# Reading an antibody interface on a Sulfurimonas transporter

The surface this binder covers is mostly beta strand, with hydrophobic side chains lying among acidic ones and loops at its edges. It belongs to a transporter from Sulfurimonas, and the sequence used may be just one domain of that protein. The binder is an antibody Fv, with a heavy and a light variable domain. All structures and changes in binding described here are predictions, not measurements.

Target sequence: MSTITAKVAAIQTVQNLHVVHFTCNESTLGMMSLELPKALTRNTEVLLTCKPTAIAIAKNLQGELSHANQLHVMVHSIEVGELLSVVVLQFHDDILESIITSDSLKRMQLHVGESVIALIKSSDLSLKEILS

Starting binder: VH: QVQLVQSGAEVKETGESLNISCKVSGNSATDLRASWVRQMPGNGLEWMGRIRPSAFILNYRPSFQGHVTISADKSTSTAYLQWRSLKASDTAMYYCARLEIVRNPSSGAPVHVFIWGQGTMVTVSS VL: EIVMTQSPLTLPVTPGAPASISCRSSQSLDDIPGGDLLDWYLQKPGQSPQLLIYLISNRLSGVPDRFSGSGSGTDFTLKISRVEAEDVGVYYCMQVGYYVDFGQGTRLEIK

Co-folded model of the target and the binder:
């Protein structure tokens, strides 16, 4: 699973729904969750996680997307399979892995060293660990 | 730090089956992935294939497909290389290896490096 | 499948002399998704291979600056500006793509 180190900037709650905003290297991240640990408060450092199959990749994006998390990343490496491929993405000091179809890899002509956008919905971002 | 520990050396006869193992431990062991590399006596390195169950990757070099079986057990973080019927030409050193991302200490840049097991010597006699 | 062809296969060198090892791929690495992973490994006797150069030209930390890599497309080169006794071993170029393809190896020897 991919991990991102971040700090809680704000928590908004309605009933049992929580929308958490984080800061990470001048970027902002958003997470929605139906449960939060009571220890999670403003300025808490955390480790966030996302399933590799939930990380989409975009390049030459035109228009707007509802994905709350649009991360500027670099393609670090690619592991090619027959049907699926793993694209390793570098986000500052963190490594993210995205699983896409090998057909999409070919169609997008992804190459190592290329700058792309990683897309993660707020519902696909999860709390892995409280660090502080 | 990922570590790969292989099963011990094997002395076998032609026609016997064999299963050698590679246990992966360390920070990333739960995302099991491994390659198998053959080195025949006095010869170079030959990549045989790789497995990564989480991404449904199982790639064989065509010359090895059908001759060996590569498999994995995620619950024990162990990869396997298997023969149904050994031949004398299977005598070789077999390495498991994992392409891992590490940081170059001088630049901090991510680097792909094979992390190698210690090797398993397989000797097949008639 | 990409064939990586090294030359020479045996390279005897006088201590202090330069050495050059060629690696040629059967197709341009520019045309392969993920194919930019062209590395150079050294296998010393009785040891597992160890990385020297990654991504064509980058030295791993701790590798002496007498080692350099270059190339593009189908043609890649490892150079040693001044060979030392500790440089003895077999040098492999390696490409990662759908397969992992090693060159045949170049055995560096001190004459």
């Amino acid at each position: 699973m991919s991990t991102i180190t971040a700090k809680v900037a704000a928590i908004q709650t309605v009933q049992n729904l929580h929308v958490v905003h984080f800061t990470c290297n001048e970027s902002t991240l958003g997470m929605m969750s139906l449960e939060l640990p009571k220890a999670l408060t403003r300025n808490t450092e955390v480790l966030l996680t996302c399933k590799p199959t939930a990380i989409a990749i975009a390049k030459n994006l035109q228009g707007e997307l509802s994905h709350a998390n649009q991360l500027h990343v670099m393609v670090h490496s690619i592991e090619v399979g027959e049907l699926l491929s793993v694209v390793v993405l570098q986000f500052h000091d963190d490594i993210l892995e995205s699983i896409i179809t090998s057909d999409s890899l070919k169609r997008m002509q992804l190459h190592v060293g290329e700058s792309v956008i990683a897309l993660i919905k707020s519902s696909d971002l999860s709390l892995k660990e409280i660090l502080s | 730090q990922v570590q790969l520990v292989q099963s011990g050396a094997e002395v076998k006869e032609t026609g016997e089956s064999l299963n050698i193992s590679c246990k992966v431990s360390g920070n990333s062991a739960t995302d099991l992935r491994a390659s198998w590399v053959r080195q025949m006596p006095g010869n170079g390195l030959e990549w045989m294939g790789r497995i990564r169950p989480s991404a449904f990757i199982l790639n064989y070099r065509p010359s090895f497909q059908g001759h060996v079986t590569i498999s994995a057990d995620k619950s024990t973080s162990t990869a396997y290389l298997q023969w149904r019927s050994l031949k004398a030409s299977d005598t070789a050193m077999y390495y498991c290896a994992r392409l891992e991302i590490v940081r170059n200490p001088s630049s901090g840049a991510p680097v792909h490096v094979f992390i190698w097991g210690q090797g398993t010597m397989v000797t097949v006699s008639s | 499948e990409i064939v990586m062809t090294q030359s020479p296969l045996t390279l005897p060198v006088t201590p202090g002399a330069p050495a050059s090892i060629s690696c040629r791929s059967s197709q341009s690495l520019d045309d392969i998704p993920g194919g930019d992973l062209l590395d150079w490994y050294l296998q010393k006797p009785g040891q597992s291979p160890q990385l020297l150069i990654y991504l064509i030209s980058n030295r791993l930390s701790g590798v002496p600056d007498r080692f350099s890599g270059s190339g593009s497309g189908t043609d890649f080169t490892l150079k040693i500006s001044r060979v030392e006794a500790e440089d003895v071993g077999v040098y492999y170029c390696m490409q990662v793509g759908y397969y992992v393809d090693f060159g045949q190896g170049t055995r560096l020897e001190i004459k």

Numbering runs sequentially along each chain instead of following an antibody scheme. Binder residues are marked heavy or light, and all others belong to the target.

At the start, CDR-H2 lies over the target around E79. Heavy R50 and heavy R52 form salt bridges with E79, and heavy R52 also reaches E97. Heavy F56 rests on L84, and heavy I57 on E79 and G81. CDR-H3 covers H76, S77, V88, Q90 and D93, while the light chain meets V80, G81 and L105. Each candidate is made from the incumbent, the best design so far, and judged against it.

## 1. Heavy P105K, light D30V and light L37R

Should the binder carry heavy P105K, light D30V and light L37R, its affinity for the target is predicted to rise. The contacts do not explain why. Heavy position 105, in CDR-H3, has no lasting contact as proline or lysine. In CDR-L1, light V30 gives up the aspartate's faint touch on H111, and light R37 only grazes S77, as the leucine did. Heavy I101 even loses its packing on H76 and V88, and heavy H112 its packing on S77.

All three edits make the binder more positive, which may suit an acidic surface, but none can be credited separately. They are carried forward together in the new incumbent.

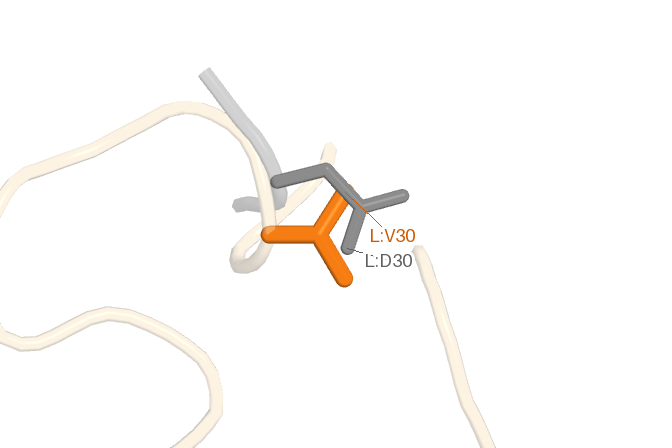
Light D30V, with no target residue near enough to draw; in the close-ups, the old side chain is gray, the new one orange and target residues blue. In every panel, a dashed line is a polar contact in that particular model; only those that persist from model to model count as bonds in the text.

## 2. Heavy I57R, heavy V111S and light R37L

If heavy I57R, heavy V111S and light R37L are applied, predicted binding goes down sharply. The candidate has no reliable docked arrangement, so there are no new contacts to read. In the incumbent, heavy V111 and light R37 only brush H76 and S77, respectively, whereas heavy I57 packs against E79 and G81. An arginine near E79 sounds attractive, but its long, charged side chain may fit poorly there. The other edits could contribute too, and all three are dropped.

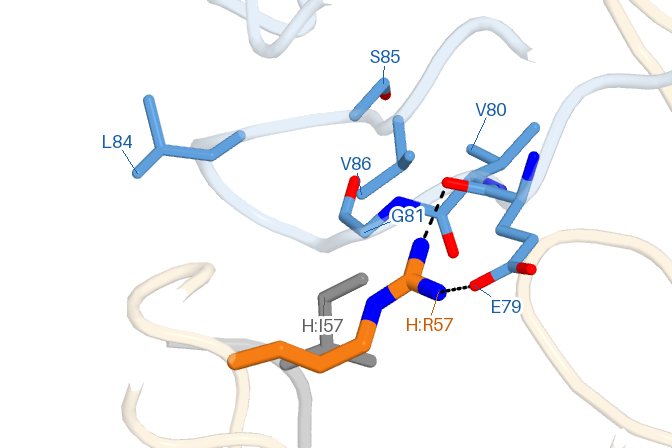
Heavy I57R with target residues E79, V80, G81, L84, S85 and V86.

## 3. Heavy R52M and light G34P

For heavy R52M with light G34P, the prediction is strongly unfavorable. Methionine keeps the arginine's packing on V86 but cannot form its salt bridges with E79 and E97. Heavy R50 also loses its salt bridge and packing with E79, and heavy I57 slips off that residue.

There are gains: heavy R33 pairs with both glutamates, and light P34 settles against I78 and V112, with a backbone hydrogen bond to V112. The likely reading is that these cannot make up for the disrupted arrangement around E79, though neither edit is tested alone. The incumbent stays.

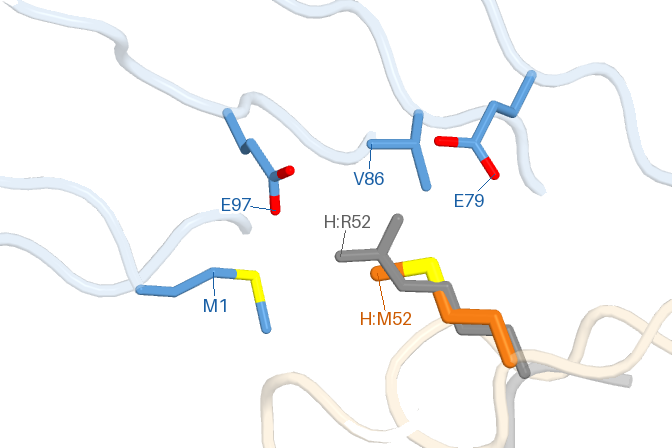
Heavy R52M with target residues M1, E79, V86 and E97.

## 4. Heavy I57Y and light G34L

Heavy I57Y with light G34L, compared with the incumbent, is predicted to reduce affinity greatly. The placement of the binder becomes uncertain. Both edits add bulk, one where heavy I57 meets E79 and G81, the other where light G34 skims I78 and V112. Since G81 has no side chain, heavy I57 sits close to the target's backbone, and a ring may not fit. Losing the light-chain glycine could also restrict CDR-L1. Neither edit is kept.

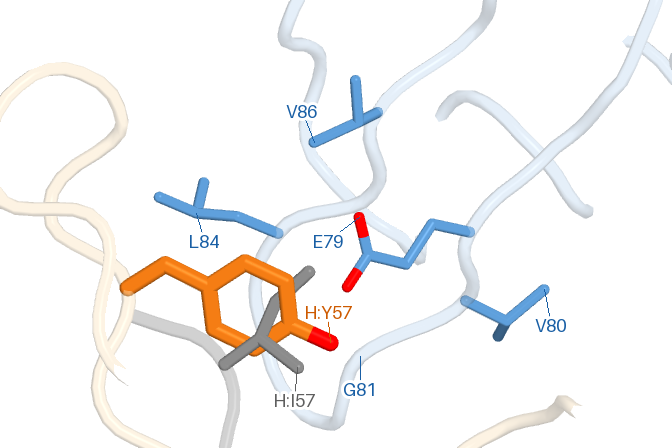
Heavy I57Y with target residues E79, V80, G81, L84 and V86.

## 5. Heavy R50M, light P33Y and light R37W

Swap in heavy R50M, light P33Y and light R37W, and the binder is expected to end up weaker. Heavy M50 still lies against E79, but the salt bridge and the hydrogen bond to the V80 backbone are gone. Heavy R52 also leaves V86, and light Y98 leaves G81.

The new aromatics do find partners. Light Y33 packs on V80 and makes a backbone hydrogen bond with V112, and light W37 packs on S77. Heavy R33 picks up E79, and heavy H112 meets H76. These additions appear to be worth less than the polar contacts of heavy R50, although the combination leaves the cause open. The incumbent is unchanged.

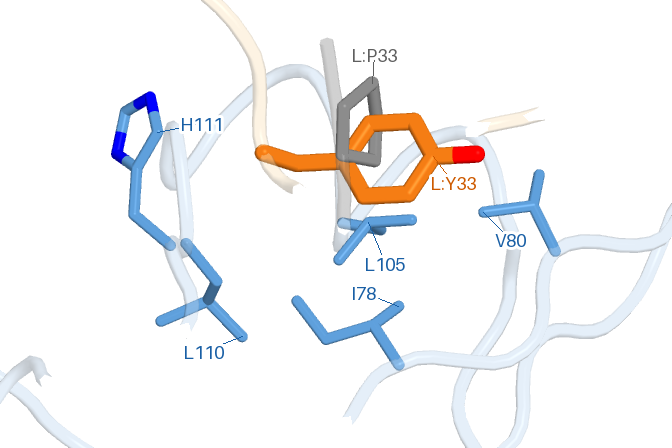
Light P33Y with target residues I78, V80, L105, L110 and H111.

## 6. Heavy F56M

Predicted binding under heavy F56M is impaired. The phenylalanine in CDR-H2 rests on L84, while methionine holds no steady contact with the target. Because this is a single edit, the loss belongs to this position. Both residues are hydrophobic, so shape probably matters: a broad, rigid ring can cover a leucine that a flexible chain fails to settle on. Heavy F56 stays.

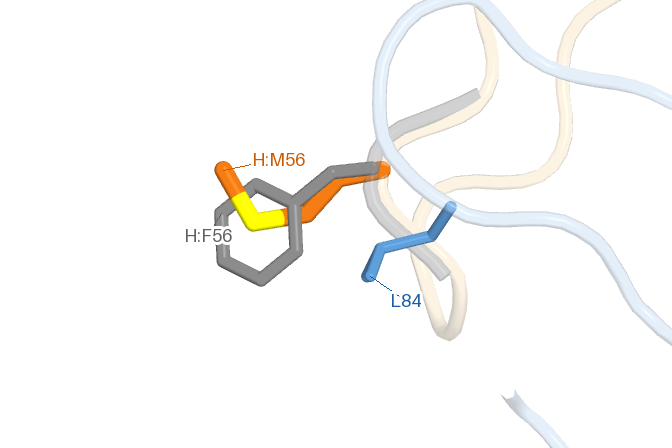
Heavy F56M with target residue L84.

## 7. Heavy F56L, heavy I57K and light G34F

Should the binder carry heavy F56L, heavy I57K and light G34F, its predicted affinity falls steeply. No dependable model of the complex emerges. The candidate removes the ring that covers L84, puts a charge where isoleucine meets E79 and G81, and adds bulk beside I78 and V112. Disturbing two neighboring CDR-H2 contacts is a plausible cause, but the effects cannot be separated. All three edits are discarded.

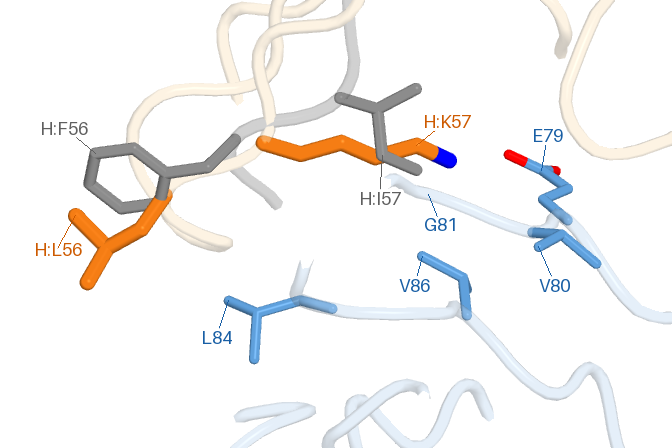
Heavy I57K and heavy F56L with target residues E79, V80, G81, L84 and V86.

## 8. Heavy D31E, heavy R50D and heavy I57F

If heavy D31E, heavy R50D and heavy I57F are applied, binding is predicted to drop a long way. The binder has no well-defined position on the target. Heavy D31, in CDR-H1, already sits near the like-charged E97, and glutamate keeps that charge. Heavy R50D turns a salt-bridge partner of E79 into an acid, while heavy I57F places a ring next to it. Repulsion and crowding are both reasonable suspects. The incumbent holds.

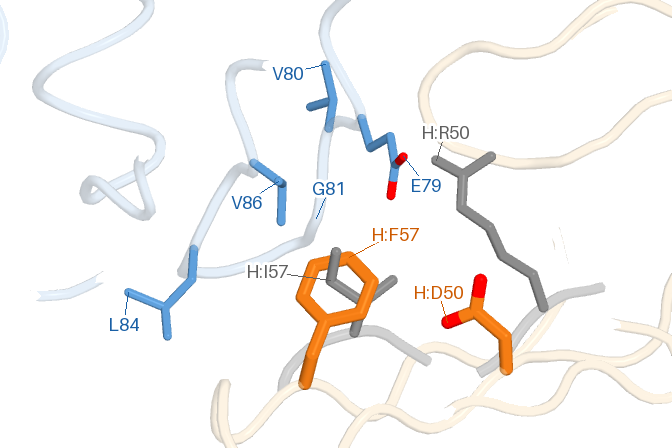
Heavy I57F and heavy R50D with target residues E79, V80, G81, L84 and V86.

## 9. Heavy R50Y, heavy R52E and heavy I57L

For heavy R50Y, heavy R52E and heavy I57L together, the computed effect on binding is highly unfavorable. The model cannot dock this candidate with confidence. Both arginines that paired with E79 are gone, and one is replaced by an acid that would be expected to repel E79 and E97. That could be enough, so the result says little about leucine at heavy position 57. Nothing is carried forward.

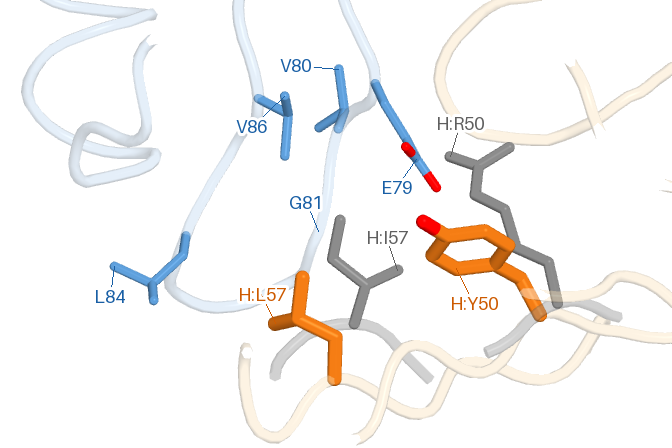
Heavy I57L and heavy R50Y, with the variant laid onto the earlier design's pose, beside target residues E79, V80, G81, L84 and V86.

## 10. Heavy I57Y, heavy R103Q and light G34W

The combination of heavy I57Y, heavy R103Q and light G34W is predicted to reduce affinity far below the incumbent's. Its bound arrangement is unresolved. In the incumbent, heavy R103 of CDR-H3 packs against D93 and hydrogen-bonds to its backbone; glutamine is shorter and uncharged. The other edits repeat the pattern of candidate 4, with tyrosine at heavy 57 and bulk at light 34, so heavy R103Q need not be responsible. The edits are set aside.

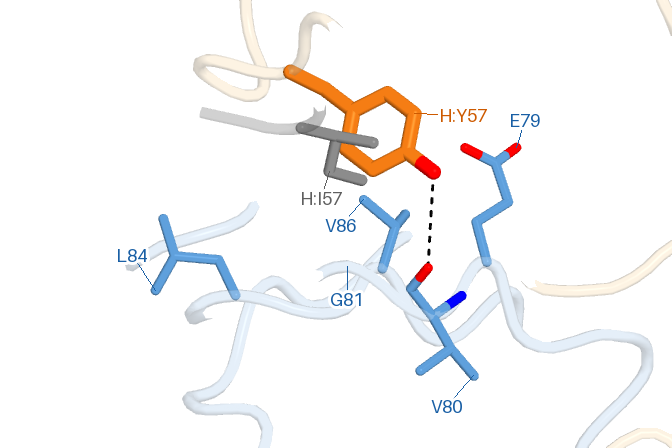
Heavy I57Y with target residues E79, V80, G81, L84 and V86.

## 11. Heavy N104D and heavy P110F

Swap in heavy N104D and heavy P110F, and the result is predicted to be a stronger binder. Both positions lie in CDR-H3. Heavy F110 keeps the proline's backbone hydrogen bond to H76 and its packing on H76, Q90 and I95, and extends to D93. Nearby, heavy I101 regains V88, and heavy R103 forms a salt bridge with D93.

The ring seems to fill this patch more fully. Heavy position 104 has no stable target contact before or after, but it could shape the loop, so the credit remains shared. Both edits enter the new incumbent.

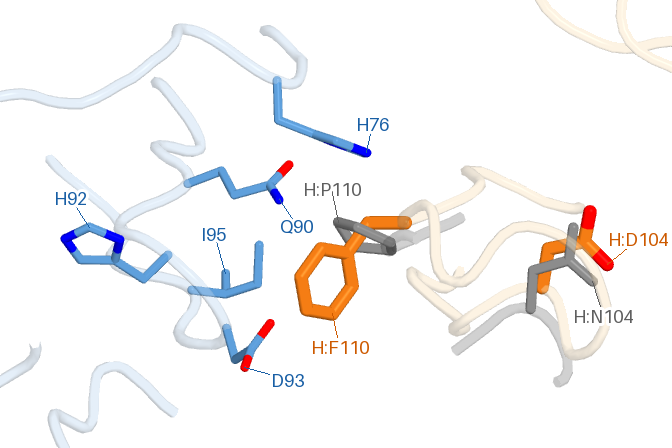
Heavy P110F and heavy N104D with target residues H76, Q90, H92, D93 and I95.

## 12. Heavy F110Y

Binding under heavy F110Y is predicted to be roughly preserved. Tyrosine keeps the phenylalanine's contacts with H76, Q90, D93 and I95 and adds a hydrogen bond to the D93 backbone. A new hydrogen bond need not bring a gain, since its partners must give up bonds to water. The ring that both residues share probably does the useful work. The incumbent keeps heavy F110.

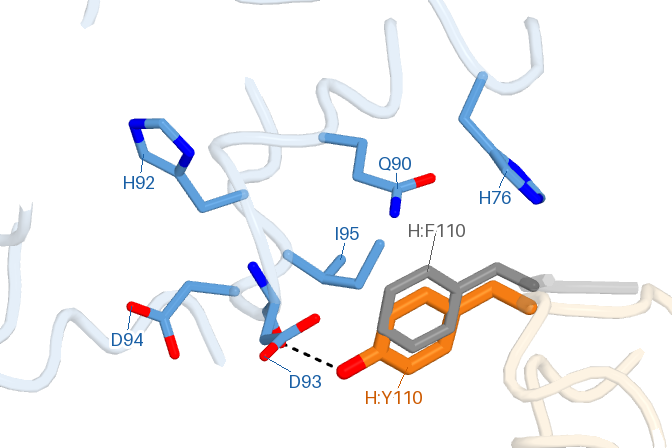
Heavy F110Y with target residues H76, Q90, H92, D93, D94 and I95.

## 13. Heavy H112N

Should the binder carry heavy H112N, its affinity is expected to rise. Histidine and asparagine both make only glancing contact with H76 and S77, so the contacts offer no explanation. The smaller polar side chain may let CDR-H3 sit more comfortably, though that is conjecture. The gain does belong to this edit alone, and heavy N112 joins the incumbent.

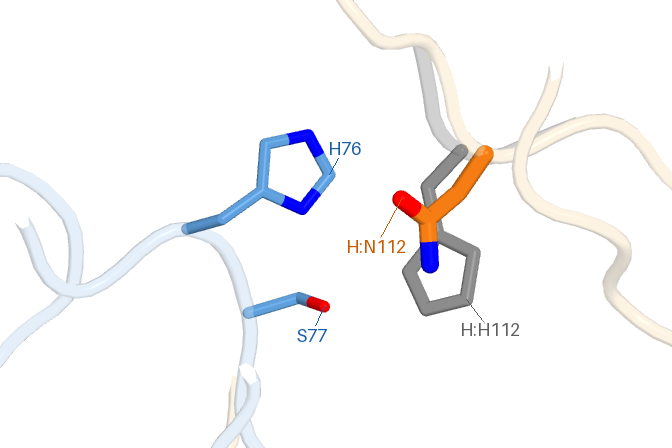
Heavy H112N with target residues H76 and S77.

## 14. Heavy I57G

If heavy I57G is applied, predicted binding goes down. Glycine loses the isoleucine's packing on E79 and G81, and the effect spreads: heavy R50 loses its salt bridge and packing with E79, and heavy R52 comes off V86. Light Y98 gains a contact with E82, evidently too little to compensate.

This isolated edit suggests that heavy I57 both touches the target and helps hold the neighboring arginines in place. A need for a particular shape here would also fit the earlier substitutions, although each of those came with other edits. Heavy I57 is retained.

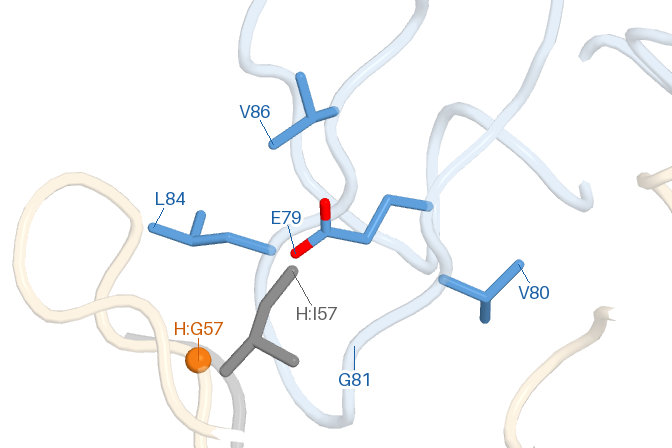
Heavy I57G with target residues E79, V80, G81, L84 and V86.

## 15. Light R37S

For light R37S, the prediction is essentially no effect on binding. In the current incumbent, light R37 hydrogen-bonds to the H76 backbone, whereas serine makes no lasting contact. That bond, and the charge at this position, therefore seem to contribute little in this design. The incumbent keeps its arginine.

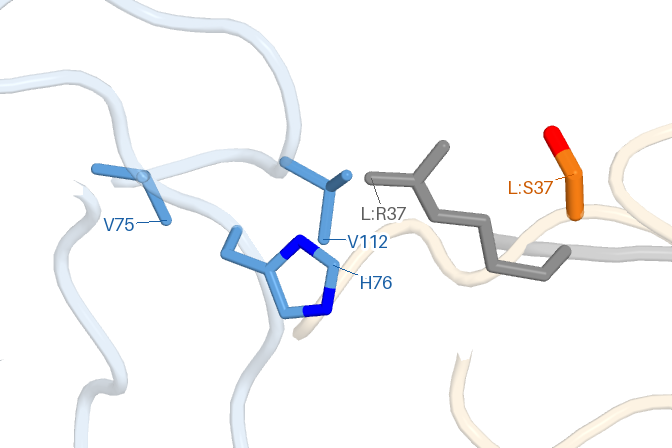
Light R37S with target residues V75, H76 and V112.

## The resulting design

The best design overall is candidate 13. It carries heavy N104D, P105K, P110F and H112N, together with light D30V and L37R. It is predicted to bind far better than the starting design, and its interface is modelled with confidence.

Final binder: VH: QVQLVQSGAEVKETGESLNISCKVSGNSATDLRASWVRQMPGNGLEWMGRIRPSAFILNYRPSFQGHVTISADKSTSTAYLQWRSLKASDTAMYYCARLEIVRDKSSGAFVNVFIWGQGTMVTVSS VL: EIVMTQSPLTLPVTPGAPASISCRSSQSLVDIPGGDRLDWYLQKPGQSPQLLIYLISNRLSGVPDRFSGSGSGTDFTLKISRVEAEDVGVYYCMQVGYYVDFGQGTRLEIK

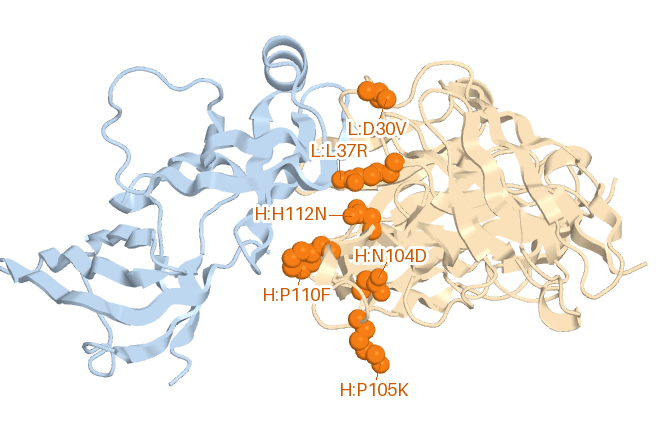
The whole final complex, with the target in pale blue, the binder in pale orange and the side chains that differ from the start as orange spheres.

## What this target wants from a binder

The predictions favor keeping CDR-H2 intact. Arginines at heavy 50 and 52 answer the acidic E79 and E97, and heavy R50 and heavy N59 hydrogen-bond to the V80 backbone. Heavy 56 does better with phenylalanine than methionine over L84, and heavy 57 with isoleucine than glycine against E79 and G81. Heavy A55 on I99 and light Y98 on V80 and G81 add packing, though neither was varied.

In CDR-H3, the favored arrangement has an aromatic ring at heavy 110, phenylalanine or tyrosine, over Q90, D93 and I95. Heavy R103 pairs with D93, heavy I101 covers V88, and asparagine is preferred to histidine at heavy 112. Light 37 accepts serine about as well as arginine.

The predictions argue against neutralizing or reversing the charges facing E79, or trading CDR-H2 contacts for extra packing from CDR-L1. Every candidate that replaced heavy I57 or light G34 also fared worse, though only heavy I57G was tested alone. Overall, they favor preserving the fit around E79 and seeking gains in CDR-H3.